# Tuning a minibinder against a bacterial ABC transporter

The target is an ABC transporter from Pseudomonadota, possibly just one of its domains.

Target sequence: MVFQLINANLGYKQSSVLTNISLKINSGERVALVGESGAGKSTLLSAFQSQMKNKAALIPQDLGLVNNLSVFHNIYIGRLNSYSSVYNLLNLAWPQRREVGKIKPLVERLGLVENLFKPTGELSGGQQQRTAICRALFQGGDAIIGDEPVSAVDKHMANLIMETLVEKFTTIVLAMHDVDLAIKFSTRIIGIKDSAICFDQSTMNLTRKDLDFLYKH

Starting binder: MKRIARIPPPETGIVIDFLRDGDILDVEISYDDDDDDPDKRAAFENMVEQQIALIKVEGADYEGSLERDGDIVTYTIRIDLPTRKLRRLQ

Backbone model:
Amino acid sequence: MVFQLINANLGYKQSSVLTNISLKINSGERVALVGESGAGKSTLLSAFQSQMKNKAALIPQDLGLVNNLSVFHNIYIGRLNSYSSVYNLLNLAWPQRREVGKIKPLVERLGLVENLFKPTGELSGGQQQRTAICRALFQGGDAIIGDEPVSAVDKHMANLIMETLVEKFTTIVLAMHDVDLAIKFSTRIIGIKDSAICFDQSTMNLTRKDLDFLYKH
Amino acid sequence: MKRIARIPPPETGIVIDFLRDGDILDVEISYDDDDDDPDKRAAFENMVEQQIALIKVEGADYEGSLERDGDIVTYTIRIDLPTRKLRRLQ
């Protein structure tokens, strides 16, 4: 078990409010949160993040990139807490061969090698999204939490990213807009409509039509 | 302060010195401004901004100061390392 809510009330400031939420996520589950924008997906995802804290890799909605730092340095931030401050600042001034060797395969797989030392503020939205994914992959660990991590890339790249996440993380919790990808790569779908959980089922024998009601007025 | 590293990033004309005394770390970024080269100045300013950006991500307290000694321009970032960061457990 990696996450549990028992009659929880969620919401803060500008977030959608979810009340009386009970659910449990076990290690090894691949959970997709689906539903219309504003239904409460990010609110629920924030609750997952709060319980997991530093135990899960994170792809936040705003990607959390530092615009004047390169792709390399933004990915390096995924392990910042694993090294001394001196080593971190040294790698900024002169990337160490060992760290470049660890990061390069990630950026090669996701098609970023030509941009490795380019500031992320100069990248396209899809390139920025892939940088944030590489940062999470570099961080590693057993679990990843992400807010629409494939929204700015084409279908082929989206499939490659999802395959890579499934290979590298035991537990996955993602807010996803693409229902077909959610069904394809998840073991469980949690559907959110009108600030409530209205669907929570295994993806075994699940079809897109089973989820259409989430997007109807 | 004891110098613990010196790095001349390639092709920039700047030098970065790392100096430490206990919980205080100084990052000194310097260049020779003898020819008023805008490219050297841009590289200097960019490195200063990048170091500060990373220090902010780490959440450390810092102070910056600019000093000129003849043609040598030095920006010193003094970082207070008051507590060791909690390392992520796997």
């Amino acid at each position: 078990m990696v996450f549990q809510l028992i009659n929880a009330n969620l919401g803060y400031k500008q977030s959608s409010v979810l009340t009386n939420i009970s659910l449990k996520i076990n290690s090894g589950e691949r959970v997709a949160l689906v539903g219309e924008s504003g239904a409460g997906k990010s609110t629920l995802l924030s609750a997952f993040q709060s319980q997991m804290k530093n135990k899960a890799a994170l792809i936040p909605q705003d990607l959390g990139l530092v615009n004047n730092l390169s792709v390399f340095h933004n990915i390096y931030i995924g392990r910042l807490n694993s090294y001394s401050s001196v080593y971190n600042l040294l790698n900024l001034a002169w990337p160490q061969r060992r760290e470049v060797g660890k990061i390069k395969p990630l950026v090669e797989r996701l098609g970023l090698v030509e941009n490795l030392f380019k500031p992320t503020g100069e990248l396209s939205g899809g390139q920025q999204q892939r940088t944030a994914i590489c940062r999470a992959l570099f961080q590693g660990g057993d679990a990843i939490i992400g807010d629409e991590p494939v929204s700015a890339v084409d279908k082929h790249m989206a499939n490659l990213i999802m395959e890579t996440l499934v290979e590298k993380f035991t537990t996955i919790v993602l807010a996803m807009h693409d229902v077909d990808l959610a069904i394809k790569f998840s073991t469980r779908i949690i559907g959110i409509k009108d600030s409530a959980i209205c669907f929570d089922q295994s993806t075994m024998n699940l079809t897109r039509k089973d989820l259409d009601f989430l997007y109807k007025h | 302060m004891k110098r613990i590293a010196r790095i001349p990033p390639p092709e920039t004309g700047i030098v970065i010195d790392f100096l430490r005394d206990g919980d205080i770390l100084d990052v000194e970024i310097s260049y020779d401004d003898d020819d008023d080269d805008p490219d050297k100045r841009a590289a200097f300013e960019n490195m200063v901004e990048q170091q500060i950006a990373l220090i902010k991500v780490e959440g450390a307290d810092y102070e910056g100061s600019l000093e000129r000694d003849g043609d040598i321009v030095t920006y010193t970032i003094r970082i207070d390392l008051p507590t060791r960061k909690l390392r992520r457990l796997q």

All structures and mutation effects described here come from computation, not from experiment.

## Round 1

Q: Relative to the starting design, would L25A be expected to raise or lower binding to the target?

A: Lower it, most likely, and by a lot. Binder Leu25 reaches from a strand to rest against target Val86, while alanine makes no lasting contact. Shortening the side chain probably leaves a gap in the hydrophobic packing. The starting design remains the parent, the best design so far and the one each round builds on.

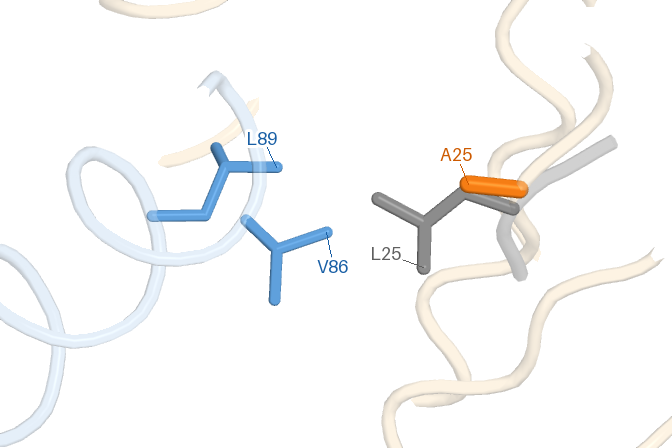
L25A near target Val86 and Leu89, with the old side chain gray, the new one orange and target residues blue. In every panel, a dashed line is a polar contact in that particular model; the text counts only contacts that most of the models share.

## Round 2

Q: Would Q51R/K85E/R87F be considered an affinity-maturing change?

A: No, predicted affinity erodes sharply. In the parent, helical Gln51 hydrogen-bonds to the backbone of target Leu89 and lies against target Leu92. Binder loop residues Lys85 and Arg87 only graze the target around Asn81. The variant cannot be placed reliably. A charge at position 51 may suit its leucine neighbours poorly, but any of the mutations could be responsible.

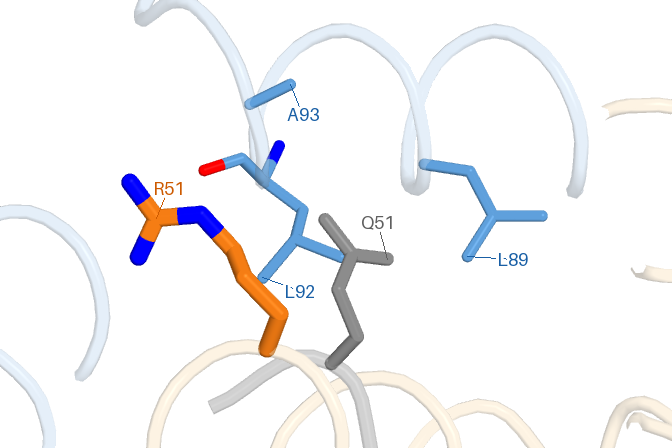
Q51R beside target Leu89, Leu92 and Ala93.

## Round 3

Q: How would I4V/P8A/P9V change the binder's engagement with the target?

A: It greatly weakens modelled engagement. On the parent's first strand, Ile4 meets target Val86, Pro8 brushes target Trp94, and Pro9 has no regular partner. No dependable binding arrangement emerges for the variant. Trimming isoleucine could cost packing, and replacing the prolines could loosen the backbone, but these effects cannot be separated.

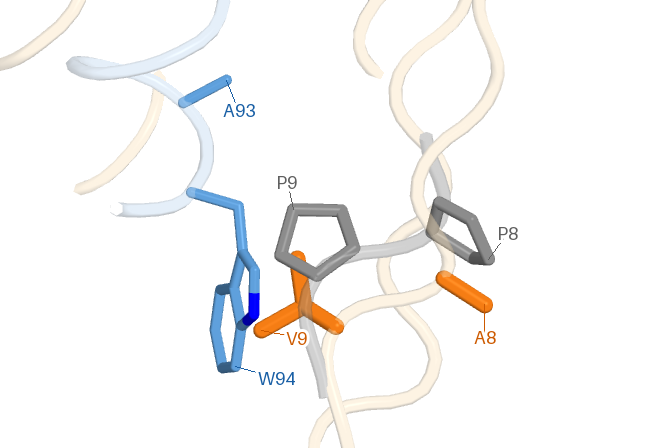
P8A/P9V near target Ala93 and Trp94.

## Round 4

Q: Does F18D strengthen how the binder holds onto the target?

A: No, predicted binding gets much weaker. Binder Phe18, on the second strand, lays its ring against target Leu89 and Leu90. Aspartate keeps neither contact, and the binder adopts a different pose. Burying a carboxylate against leucines is costly, which probably explains the loss.

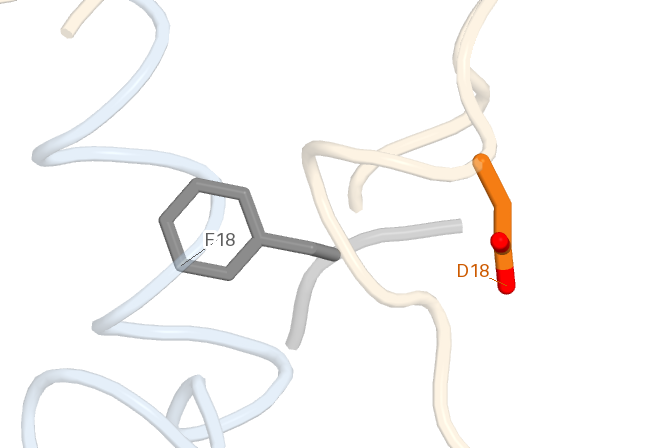
F18D with the parent laid onto the variant's pose and no target residue near enough to draw.

## Round 5

Q: Relative to the parent, would Q50L/A53N/R88T be expected to raise or lower binding?

A: Lower it substantially, most likely. Binder Gln50 hydrogen-bonds from the helix to the backbone of target Asn68 and contacts target Leu69 and Leu92. Binder Ala53 skims target Val66 and Asn68, while the binder's loop residue Arg88 meets target Asn54. The variant's placement is uncertain. A leucine side chain cannot supply glutamine's hydrogen bond, a plausible cause that this combination does not isolate.

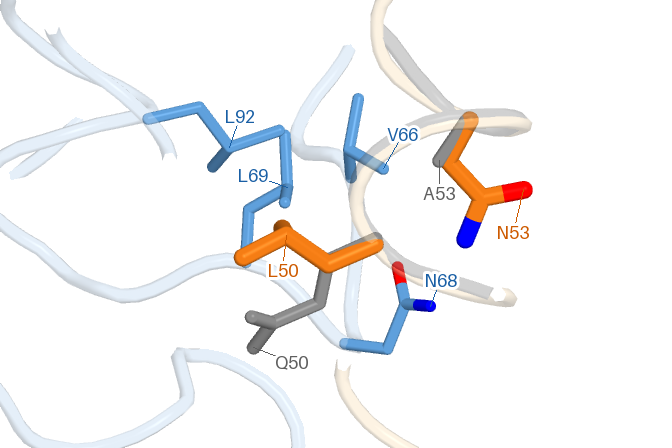
Q50L/A53N laid onto the parent's pose, near target Val66, Asn68, Leu69 and Leu92.

## Round 6

Q: Would A53V count as an affinity-maturing change?

A: No, it erodes predicted affinity. Valine at this helix position packs against target Val66, which alanine only skims, so the contacts do not explain the decline. Touching more of the target does not necessarily improve a design.

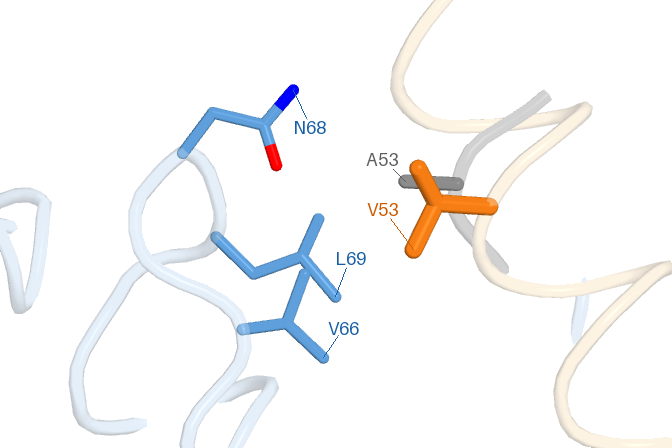
A53V facing target Val66, Asn68 and Leu69.

## Round 7

Q: How would E58M change the binder's engagement with the target?

A: It strengthens computed engagement, and the variant becomes the parent. Glu58, on the binder's helix, hydrogen-bonds to target Ser85 and Asn88. Methionine gives up those bonds, stays against Ser85 and reaches target Leu80 and Leu89. Covering these leucines with a flexible, nonpolar chain seems to be worth more than hydrogen bonds for which water can compete.

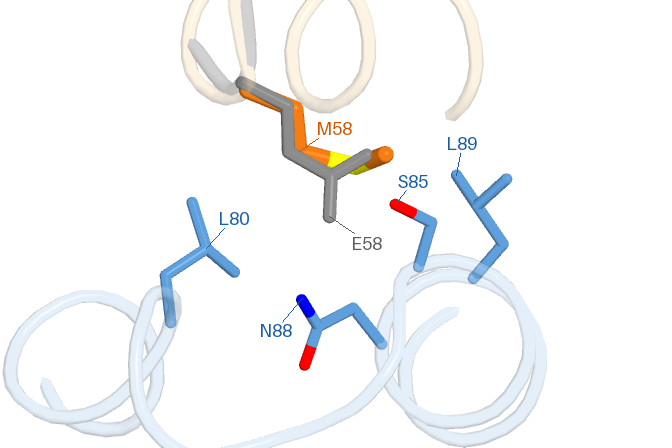
E58M among target Leu80, Ser85, Asn88 and Leu89.

## Round 8

Q: Does I16L/Q50I/M58Y strengthen the binder's hold?

A: No, binding is predicted to get far weaker. In the parent, Ile16 touches target Ala93, Gln50 bonds to the backbone of target Asn68, and Met58 covers target Leu80 and Leu89. The variant has no trustworthy pose. As in round 5, the amide at position 50 is gone, and a rigid tyrosine may also crowd the site methionine fills. Neither explanation is tested alone.

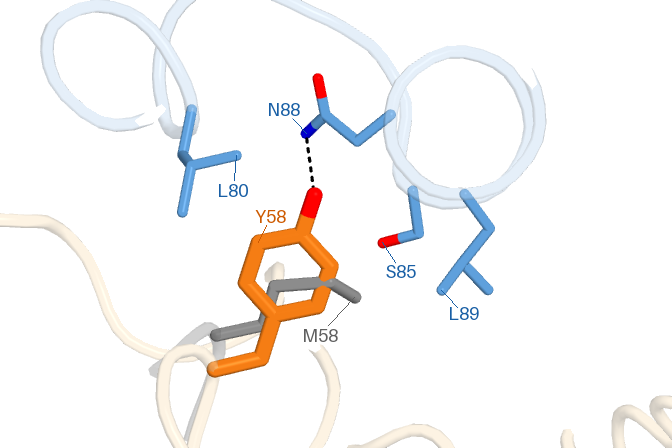
M58Y with target Leu80, Ser85, Asn88 and Leu89.

## Round 9

Q: Would R84F be expected to raise or lower binding relative to the parent?

A: Most likely lower it, and steeply. Binder loop residue Arg84 hardly reaches target Ser84, whereas phenylalanine settles against target Ser85. Elsewhere, binder Met58 gains contact with target Asn88, and binder Leu54 loses target Ile77. The ring may shift how the helix sits, though these small changes do not account well for so large a drop.

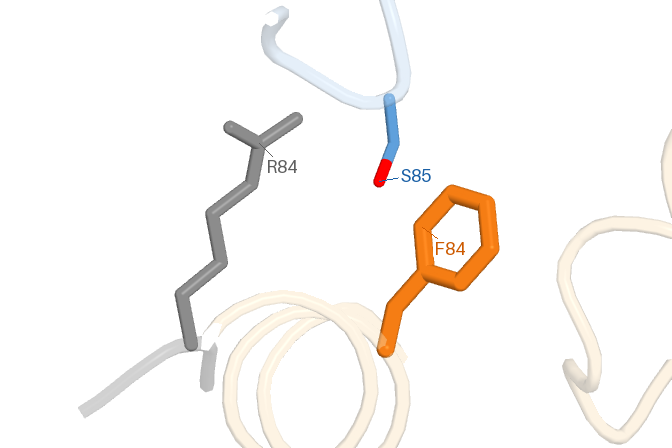
R84F near target Ser85, with the parent laid onto the variant's pose.

## Round 10

Q: Would Q51Y/L86I be considered affinity-maturing?

A: Yes, it matures predicted affinity, and both mutations carry forward. Binder Tyr51 keeps glutamine's hydrogen bond to the backbone of target Leu89 and widens the packing from target Leu92 to include Leu89 and Ala93. In the binder's loop, Ile86 meets target Ser85, where leucine had no stable contact. The gain comes even though binder Leu54 loses target Ile77. Tyrosine's broad ring and hydroxyl appear well suited to a nonpolar patch with accessible backbone, but Ile86 may share the credit.

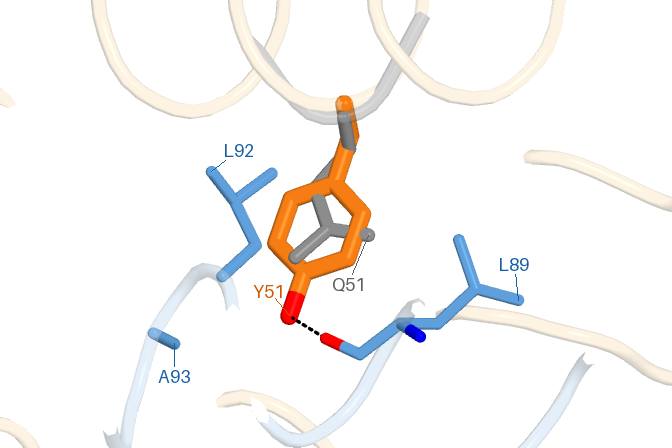
Q51Y beside target Leu89, Leu92 and Ala93.

## Round 11

Q: How would R88L alter engagement with the target?

A: It leaves modelled engagement essentially unchanged, so the parent stays. Binder Arg88, in a loop, now lies against target Asn81, and leucine lets that contact go. It apparently contributes little.

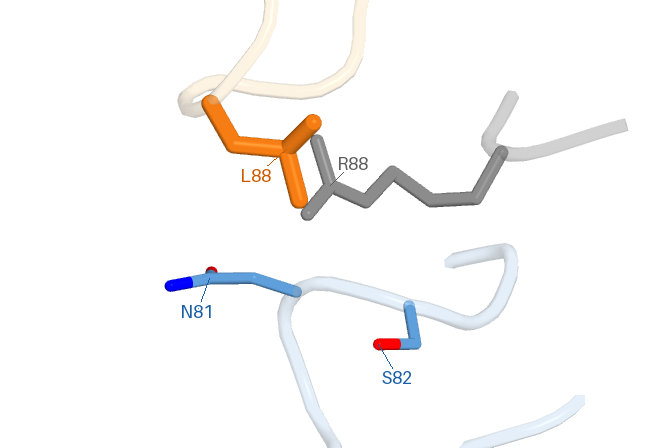
R88L near target Asn81 and Ser82, with the parent laid onto the variant's pose.

## Round 12

Q: Does E49D strengthen how the binder holds on?

A: No, predicted binding stays roughly where it was, and the parent is retained. Binder Glu49, in the helix, uses its backbone to hydrogen-bond with target Asn68. With the shorter aspartate only a glancing contact remains, suggesting that this bond is dispensable.

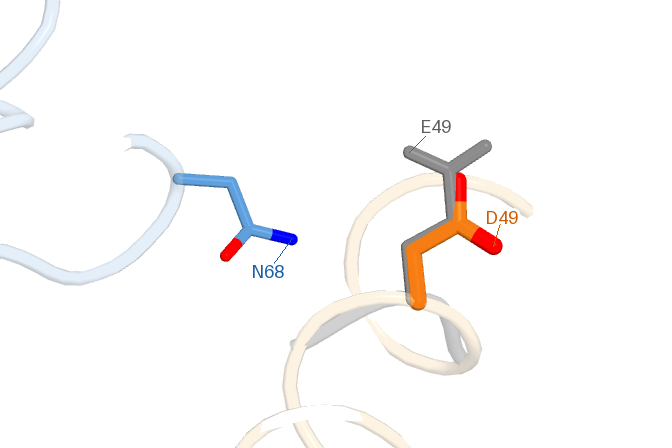
E49D next to target Asn68.

## Round 13

Q: Relative to the parent, would I29V/L54M/R88L be expected to raise or lower binding?

A: Neither; it would likely leave binding about the same, and it is not adopted. Binder Leu54 sits in the helix against target Leu80, Leu89 and Leu92. Methionine trades Leu89 for target Ile77, plausibly an even exchange of hydrophobic contact. Binder strand position 29 has no consistent target contact either way, and R88L again releases target Asn81.

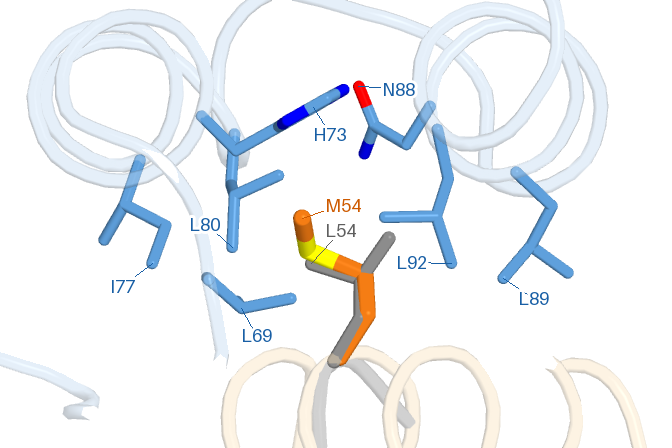
L54M amid target residues including Ile77, Leu80, Leu89 and Leu92.

## Round 14

Q: Would P9L/I16V/E49D be considered an affinity-maturing change?

A: Yes, it matures computed affinity, and this variant becomes the parent. The gains gather around target Ala93. From the binder's strands, Leu9 brushes it where proline had no regular contact, and Val16 packs against it where Ile16 had come to touch only lightly. Binder Tyr51 adds a hydrogen bond to its backbone. Meanwhile, binder Ile4 loses target Val86, and Asp49 merely grazes target Asn68.

Since E49D alone was neutral, the benefit probably involves one or both strand mutations, perhaps by letting the binder settle more snugly around the small alanine.

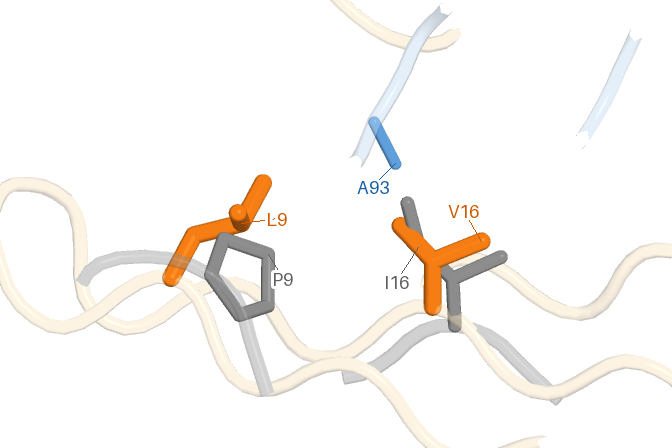
P9L/I16V around target Ala93.

## Round 15

Q: How would M58I change the binder's engagement?

A: It leaves predicted engagement about level, so methionine stays. Binder Met58 contacts target Leu80, Ser85 and Leu89, of which isoleucine keeps only Leu89. Binder Asp49 also gains a backbone hydrogen bond to target Asn68. Nonpolar contact with Leu89 may matter more here than methionine's full reach.

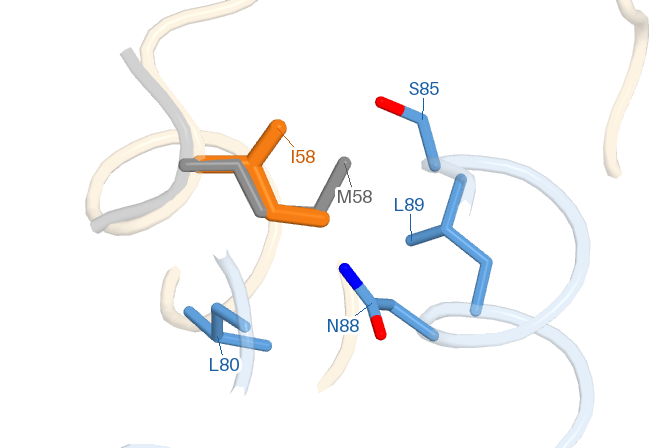
M58I facing target Leu80, Ser85, Asn88 and Leu89.

## Round 16

Q: Does A5L/Y51K/R87L strengthen the binder's grip on the target?

A: No, modelled binding gets much weaker. The parent's Tyr51 bonds to the backbones of target Leu89 and Ala93 and packs against both, as well as Leu92. Binder Ala5 only brushes target Leu90, and binder Arg87 has no steady partner. The variant cannot be positioned with confidence. Exchanging the ring for a charged chain is the likeliest cause, echoing round 2, although both rounds include other mutations.

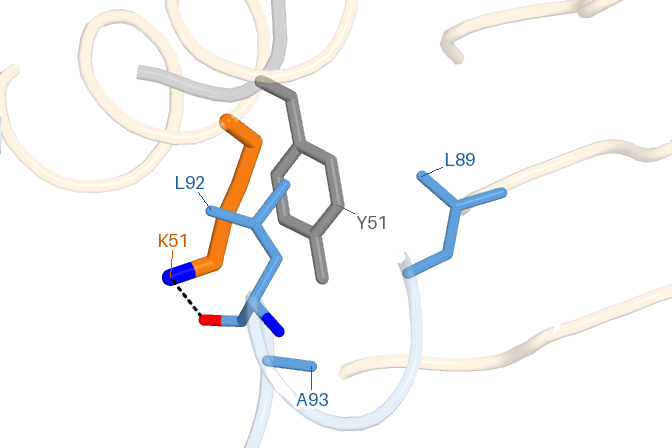
Y51K beside target Leu89, Leu92 and Ala93.

## Round 17

Q: Would M58N/L81N/P82Y be expected to raise or lower binding?

A: Lower it considerably, most likely. Binder Asn58 retains only a faint touch on target Leu80 in place of methionine's packing, and loop residue Asn81 of the binder loses leucine's contact with target Val86. Binder Tyr82 does reach Val86 and makes a backbone hydrogen bond to target Ser85, which proline only skimmed. That apparently cannot offset turning the other hydrophobic side chains polar.

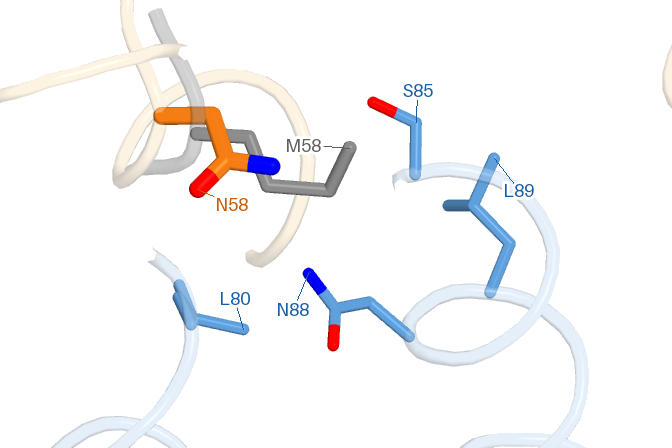
M58N near target Leu80, Ser85, Asn88 and Leu89.

## Round 18

Q: Would I79Y count as affinity-maturing?

A: No, predicted affinity stays about flat, and the parent stands. Binder Ile79, on the fifth strand, scarcely reaches target Leu89. Tyrosine instead rests against target Ser85 and hydrogen-bonds to it, while binder Met58 picks up target Asn88. The new bond may only repay the cost of displacing water.

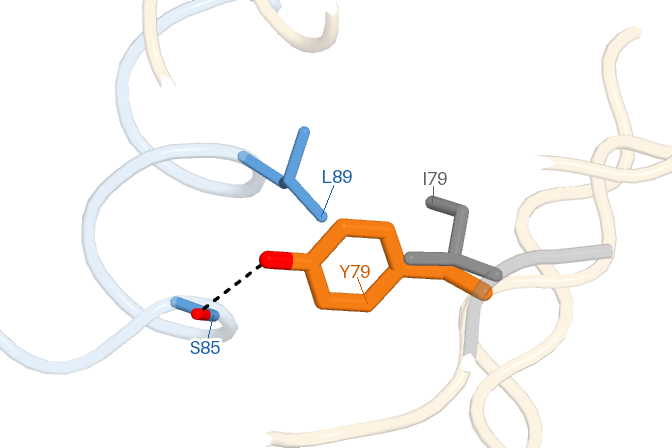
I79Y with target Ser85 and Leu89.

## What this target wants from a binder

The best design comes from round 14 and carries P9L/I16V/E49D/Q51Y/E58M/L86I. It is predicted to bind far better than the starting design, and its interface is modelled with confidence.

Final binder: MKRIARIPLPETGIVVDFLRDGDILDVEISYDDDDDDPDKRAAFENMVDQYIALIKVMGADYEGSLERDGDIVTYTIRIDLPTRKIRRLQ

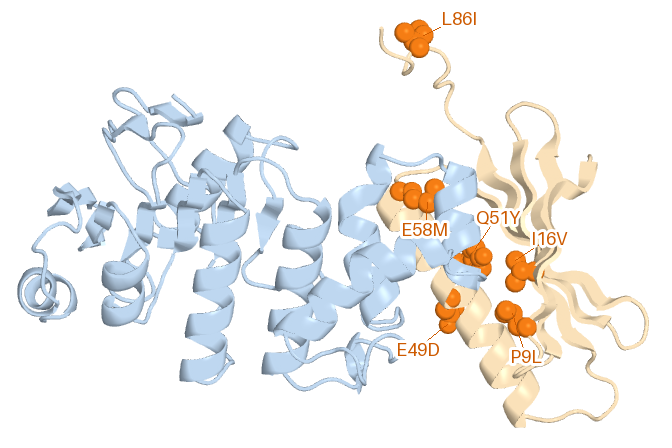
The whole final complex, with the target pale blue, the binder pale orange and side chains that differ from the start as orange spheres.

The predictions favor nonpolar cover for the target's helical surface. From the binder's strands, Ile7 meets target Leu90, Ala93 and Trp94, Val16 meets Ala93, Phe18 meets Leu89 and Leu90, and Leu25 meets Val86, as does the binder's loop residue Leu81. The case for sizeable hydrophobic side chains is clearest at positions 18 and 25, each tested alone.

From the binder's helix, Leu54, Ile55, Val57 and Met58 together cover target Ile77, Leu80, Leu89 and Leu92. Position 54 appears to accept leucine or methionine, and position 58 favors methionine over glutamate, with isoleucine doing about as well as methionine. The favored hydrogen bonds go to the target's backbone, from binder Gln50 to Asn68 and from binder Tyr51 to Leu89 and Ala93, though neither position was mutated alone.

The predictions argue against shrinking binder Leu25, putting aspartate at 18, or adding valine at 53 or phenylalanine at 84. Less certainly, they discourage replacing Gln50 with a nonpolar residue, placing a positive charge at 51, or making 58 and 81 polar. They favor keeping the hydrophobic centre and its bonds to the target's backbone over simply adding contacts at the rim.